The target is a DUF4352 domain-containing protein from Micromonosporaceae, and the sequence here may be a single domain of it. The site spans short helices, strands and loops, mixing exposed hydrophobic side chains with polar and acidic ones.

Target: MRGGDFEFTVNSVKCGLSKVGDEFLNVRAQGSYCQIIVTAKNVTRSAHLFNAGSTLTAQDGAGREYSPDGRAGMYGNEDAQGFLDQINPGNSVRAKVHFDVPKGTKLKSITFDAGLFTLAEDAVVTL

Starting design, a helical minibinder of 93 residues: SMIVALAMELGELSEKEAEEFFAHATTPEAREHLELIETIGMLNKTMYSIKQEMRKSKDPKEKDAYQNTLFVLFEVDRVLMAEYRRQKRRLAQ

Modelled complex:
Amino acid sequence: MRGGDFEFTVNSVKCGLSKVGDEFLNVRAQGSYCQIIVTAKNVTRSAHLFNAGSTLTAQDGAGREYSPDGRAGMYGNEDAQGFLDQINPGNSVRAKVHFDVPKGTKLKSITFDAGLFTLAEDAVVTL
Amino acid sequence: SMIVALAMELGELSEKEAEEFFAHATTPEAREHLELIETIGMLNKTMYSIKQEMRKSKDPKEKDAYQNTLFVLFEVDRVLMAEYRRQKRRLAQ
């Protein structure tokens, strides 16, 4: 699914997680985390910065919208690798993106923002 | 506008995309939107620079300071992106 400078793939969805990180450096959800593993591929001819924390939003069936948890992005992706990266042409990164949602919440869709300097439409992936 | 012209010079916009931005850039609302876009862009570049410095650092206290700074900047980014999306929806009407 293409959203501006990147082509996105949702590799997995896993909900019900209470924390992200290791036993010493971790962050806990207020509700529970839904983890989305995403691959972003740069399909342009120049390097572009990918920020998963600002690119993805998630929607549930009750009309609520969620933004990624930045701390979980740091702890779930060793030194934010994949979560905040400059991607060269033709290359991909893989990121774990976490949404802190009320317990029992199921996500309906993921929206990928097409980017700040493009008029392309956002990409929506139904889960 | 000067923001759109700069984006075209840097190869960030096509001619068609630039024409669409020019059509919307004549109102205070459109100018506000473009200024927010530039602010978020500068914020994201700063966040990336801090991430790179964090990864290079061998001092645990320095790494922790960078990490805490990034946590704050991710929250600022989230707030600015929420406003960006509100403006984008308004301008699409």

All structures and binding effects below are computed, and would need confirming by experiment. Each step modifies the best design so far and is judged against it.

## Step 1: N44Q

With N44Q introduced, the binder's predicted affinity rises. In helix 3, asparagine hydrogen-bonds to target N51, whereas the longer glutamine bonds to target S54. Binder M47 also settles against target L84, and binder K51 trades target Q81 for the backbone of D79 and A80. The benefit may come from this wider adjustment as much as from the new bond. N44Q is carried forward.

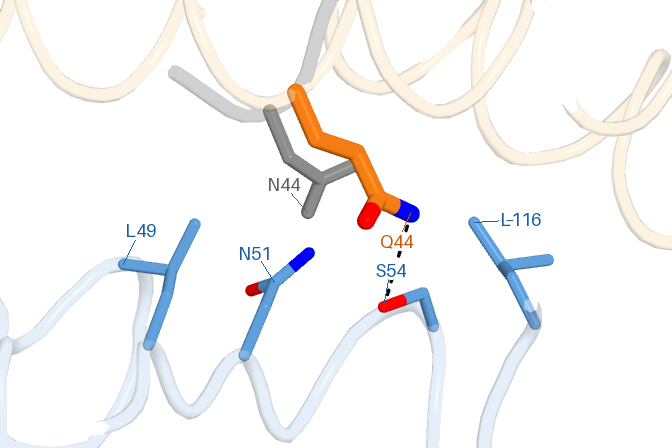
N44Q with target L49, N51, S54 and L116; the old side chain is gray, the new one orange and target residues blue. These views use one predicted model apiece and draw its polar contacts as dashes; some don't hold up in repeat predictions, and the text doesn't count them.

## Step 2: E12N and K51F

For E12N with K51F, the predicted verdict is weaker binding. Binder loop residue 12 loses its contacts with target H48 and F117. In helix 3, phenylalanine still touches target L84 but cannot reproduce lysine's backbone hydrogen bonds or its salt bridge to target D85. Either change could be responsible, and neither is kept.

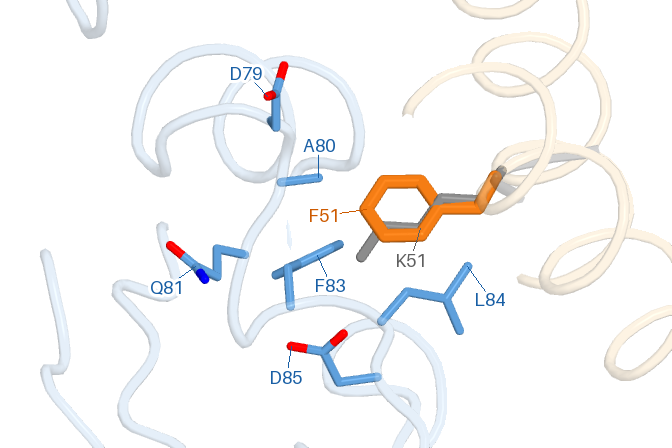
K51F with target D79, A80, L84 and D85.

## Step 3: M47W and Y84S

The computed effect of M47W and Y84S on binding is a large reduction. Tryptophan in helix 3 reaches beyond target L84 to N51 and F83, while serine in helix 4 loses tyrosine's bond to the target G115 backbone and only grazes L116. The binder shifts on the site, perhaps from crowding at one position and lost support at the other. Both are dropped.

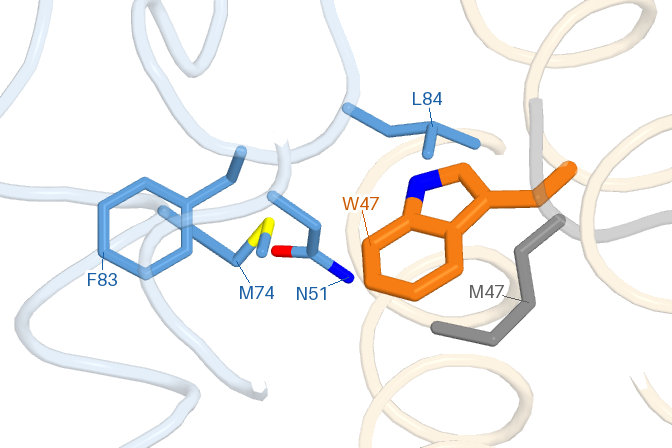
M47W with target N51, M74, F83 and L84.

## Step 4: A7I and E12N

With A7I and E12N, modelled affinity rises. Isoleucine in helix 1 offers target F117 more hydrophobic surface than alanine does. Asparagine removes a negative charge near target D5 and bonds to the target A47 backbone instead of H48. Binder F21 and H24 also pick up target T118 and L119, respectively. Both changes make chemical sense, though the credit cannot be divided, and both are kept.

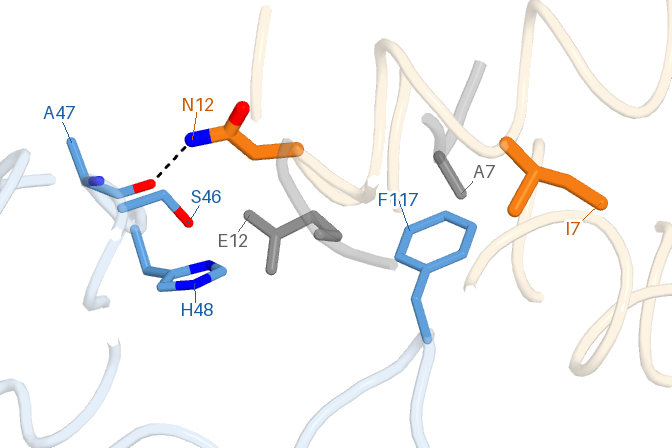
A7I and E12N with target S46, A47, H48 and F117, the old binder laid onto the new pose.

## Step 5: Q44N

For the reversion Q44N, the predicted verdict is much weaker binding. The hydrogen bond moves from target S54 back to N51. Farther away, binder I7 and L10 lose target F117, and binder N12 loses target A47. In this background, the shorter side chain seems to alter how the binder sits. Q44 stays.

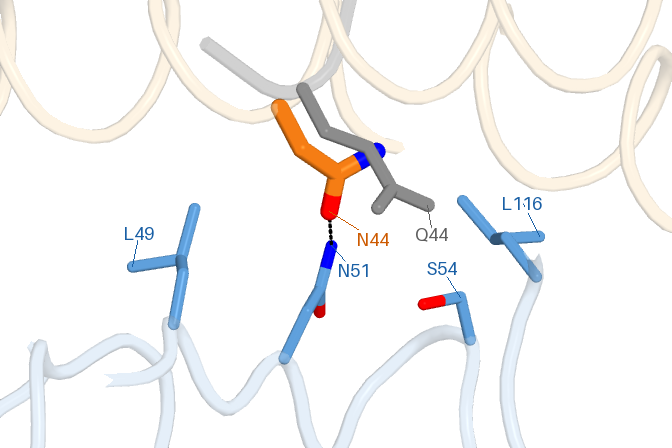
Q44N with target L49, N51, S54 and L116.

## Step 6: L13Y and Y84N

The effect of L13Y and Y84N is a reduction in predicted binding. The new loop tyrosine covers target F117 better than leucine does. Asparagine at binder position 84 bonds to the target L116 backbone, but gives up the ring's packing and its bonds to target D113 and G115. That loss may outweigh the gain, and the pair is discarded.

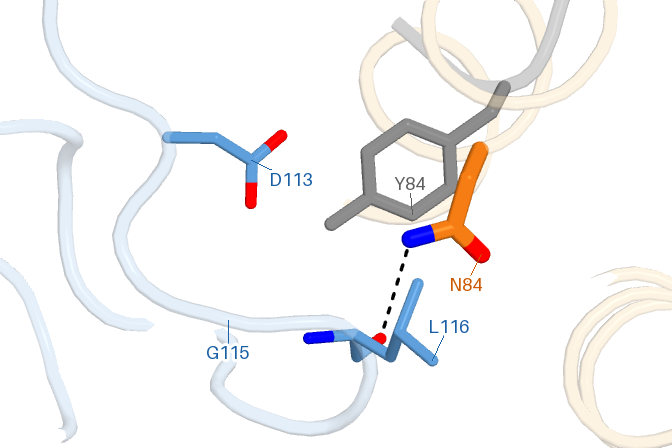
Y84N with target D113, G115 and L116.

## Step 7: M47F and R78S

With M47F and R78S, predicted affinity falls sharply. Phenylalanine keeps target L84 and adds M74, while serine in helix 4 loses arginine's contact with target S67. The bond from binder Q44 to target S54 also disappears, as it does in step 3. A ring at position 47 may disturb its neighbors, but R78S could matter too. Neither is retained.

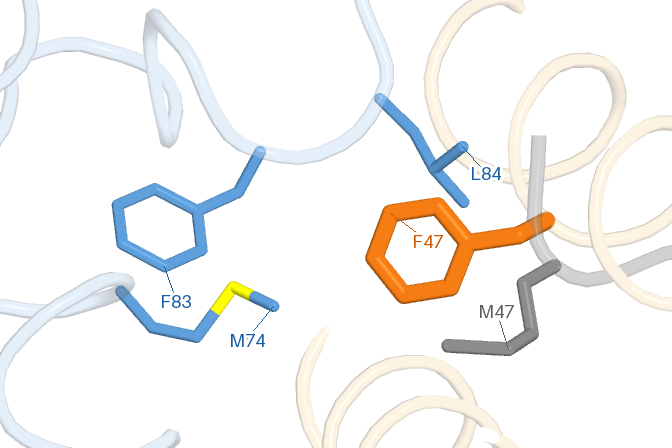
M47F with target M74, F83 and L84.

## Step 8: F71D

For F71D, the computed verdict is much weaker binding. This helix 4 phenylalanine lies against target R71, M74 and Y75. Aspartate forms a salt bridge with the arginine but leaves the methionine and tyrosine. A charge pair is apparently poor compensation for uncovering this hydrophobic patch, so F71 stays.

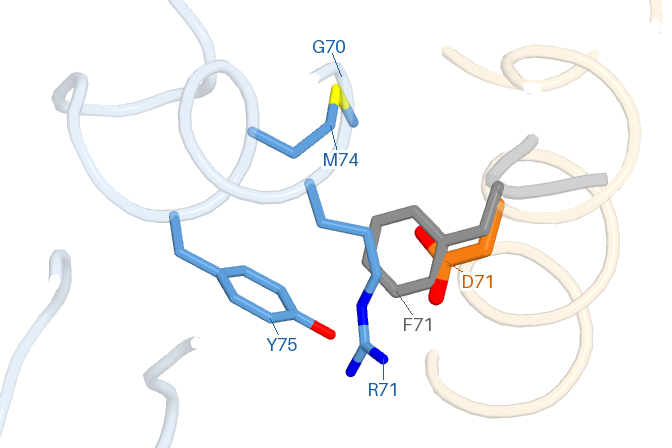
F71D with target G70, R71, M74 and Y75.

## Step 9: E38L and K51A

The predicted effect of E38L and K51A on binding is an improvement. In helix 3, leucine reaches target F117, where glutamate has no lasting contact. Alanine gives up lysine's backbone bonds and its salt bridge to target D85, but binder R55 gains bonds to the backbone of target D79 and A80. Plausibly the leucine adds hydrophobic burial while the arginine covers for the lysine. Both changes are carried forward.

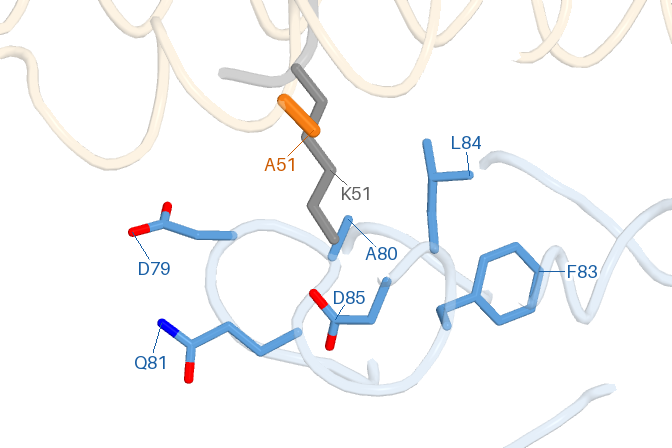
K51A with target A80, F83, L84 and D85.

## Step 10: Q44N

With Q44N introduced into this newer background, predicted affinity holds about steady. The hydrogen bond again switches from target S54 to N51, and binder D77 now bonds to N51 as well. Unlike in step 5, the contacts with target F117 survive, which suggests that glutamine's value depends on the surrounding sequence. Q44 is retained.

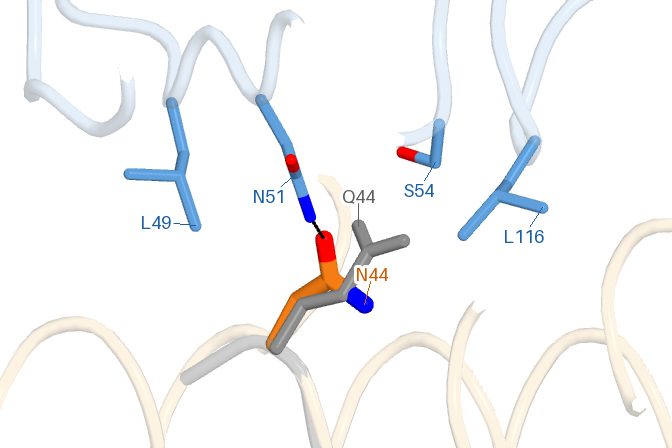
Q44N beside target L49, N51, S54 and L116.

## Step 11: P60E and Y84R

For P60E with Y84R, the modelled verdict is neutral for binding. Binder position 60, in helix 4, stays off the target. Arginine preserves tyrosine's contacts with target G115 and L116 and adds a salt bridge to D113, but binder K88 loses its own bridge to that aspartate. The charges may simply be trading partners. Neither change is adopted.

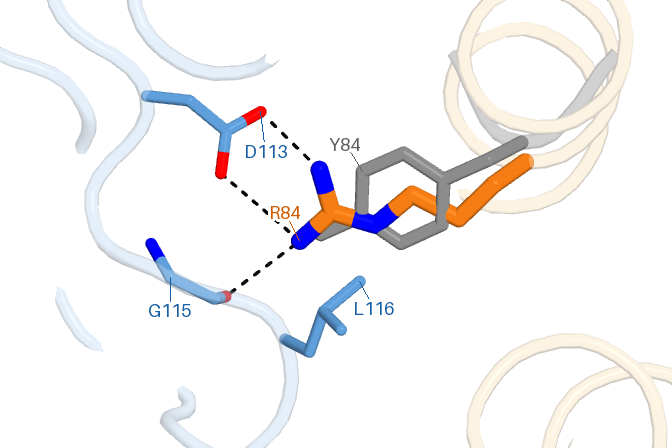
Y84R with target D113, G115 and L116.

## Step 12: K63Y and F71D

The computed effect of K63Y and F71D on binding is a reduction. In helix 4, tyrosine turns lysine's salt bridge with target D79 into a hydrogen bond. Aspartate again pairs with target R71 at the expense of M74 and Y75. Step 8 makes F71D the likely cause, while the effect of K63Y alone is unknown. Both are dropped.

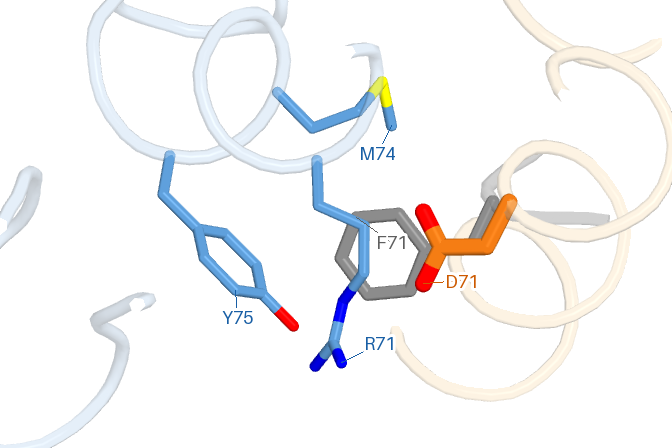
F71D with target R71, M74 and Y75.

## Step 13: Q44H and F74N

With Q44H and F74N, expected affinity is about unchanged. Histidine bonds to target N51 in place of S54. In helix 4, asparagine keeps target G70 but loses phenylalanine's contacts with M74, F83 and L84. Binder M47 and Y84 gain contacts that might compensate, though the structure does not clearly explain why so much lost packing is tolerated. The pair is not kept.

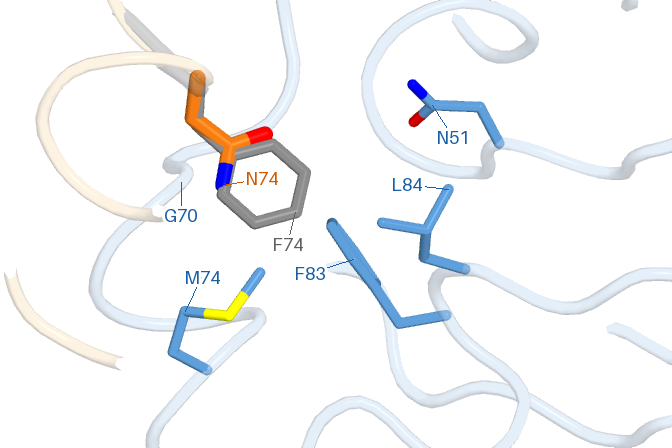
F74N with target G70, M74, F83 and L84.

## Step 14: R55V

For R55V, the predicted verdict is weaker binding. This helix 3 arginine bonds to the backbone of target D79, A80 and L84 and forms a salt bridge with D85. Valine merely touches D79. With binder K51 already replaced, this acidic stretch probably depends on the arginine for a positive charge and hydrogen-bond donors. R55 stays.

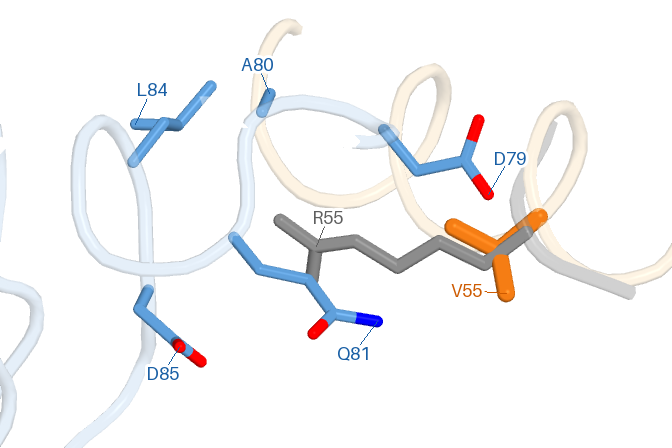
R55V with target D79, A80, Q81, L84 and D85.

## Step 15: Q44Y and D77Y

The effect of Q44Y and D77Y is a large reduction in predicted binding. Binder Y44 spreads over target L49, F50, N51 and L84 and bonds to the backbone of F50 and D85. In helix 4, Y77 replaces a lightly engaged aspartate and takes over the bond to target S54. These added contacts do not explain the result, although fitting both rings here may cause strain. Neither is kept.

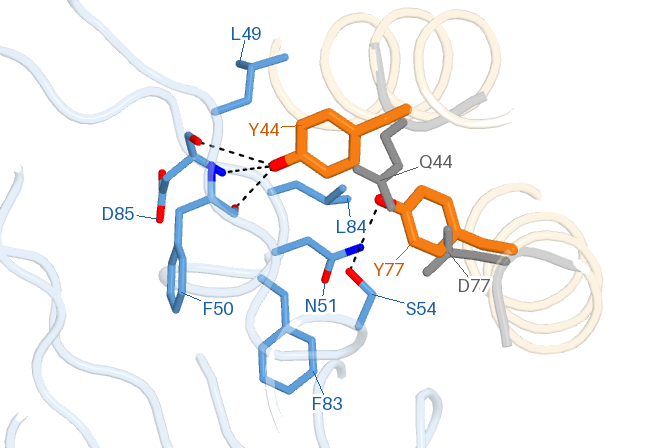
Q44Y and D77Y with target L49, F50, N51, S54, L84 and D85.

## Step 16: R31Q and E62L

With R31Q and E62L, computed affinity holds about steady. These binder positions, in helices 3 and 4, make no persistent target contact before or after, which fits the lack of effect. The best design so far is unchanged.

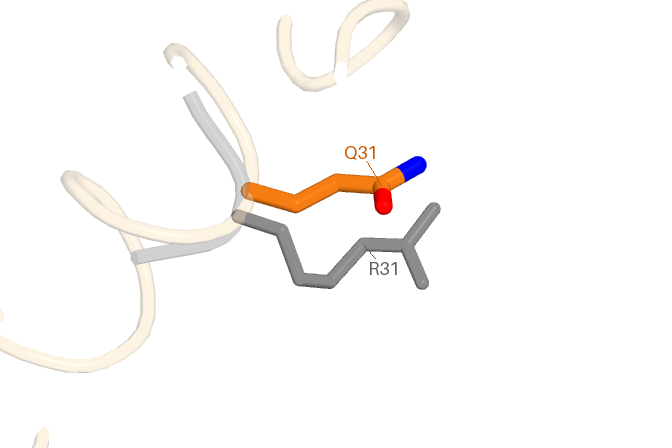
R31Q, with no target residue close enough to draw.

## Step 17: G11S and Y84E

For G11S with Y84E, the predicted verdict is neutral for binding. Serine in helix 1 makes fuller contact with target F117 than glycine does. Glutamate still lies against target L116, but loses the bond to G115 and puts a like charge near D113. Binder K88 loses its salt bridges, while binder R85 gains one to target D113. Gains and losses may cancel, and neither change is adopted.

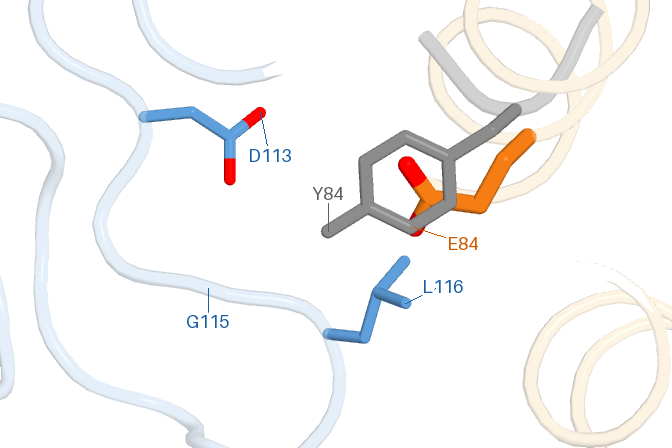
Y84E with target D113, G115 and L116.

## The best design and what the predictions favor

The best design overall is the one from step 9, carrying A7I, E12N, E38L, N44Q and K51A. It is predicted to bind far better than the start, and its interface is modelled with confidence.

Final design: SMIVALIMELGNLSEKEAEEFFAHATTPEAREHLELILTIGMLQKTMYSIAQEMRKSKDPKEKDAYQNTLFVLFEVDRVLMAEYRRQKRRLAQ

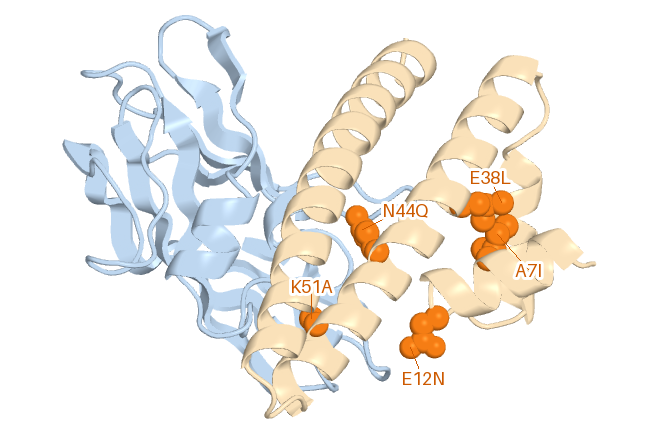
The final complex, with the target pale blue, the binder pale orange and side chains that differ from the start as orange spheres.

The predictions favor hydrophobic cover at both ends of the site. Binder I7, L10, F21, I37, L38 and I40 surround the target loop bearing L116 and F117, with neutral N12 bonding to the target backbone nearby. On the target helix bearing M74 and Y75, the ring of binder F71 is strongly preferred to aspartate, and binder M54 and L70 lie alongside it.

For the target stretch from D79 to D85, they favor a long, positive hydrogen-bond donor at binder position 55, next to which a small residue at 51 is compatible. Binder position 44 suits a moderately sized polar side chain, with glutamine the safest across backgrounds. At binder position 84, the tolerated variants all have a side chain long enough to rest against target L116.

The clearest changes to avoid are F71D and R55V, each tested alone. Aromatic rings at binder position 47, short side chains at 84 and tyrosines at both 44 and 77 also look unfavorable, though that evidence comes from paired changes. Extra contacts or a new salt bridge do not by themselves mean better predicted binding to this target.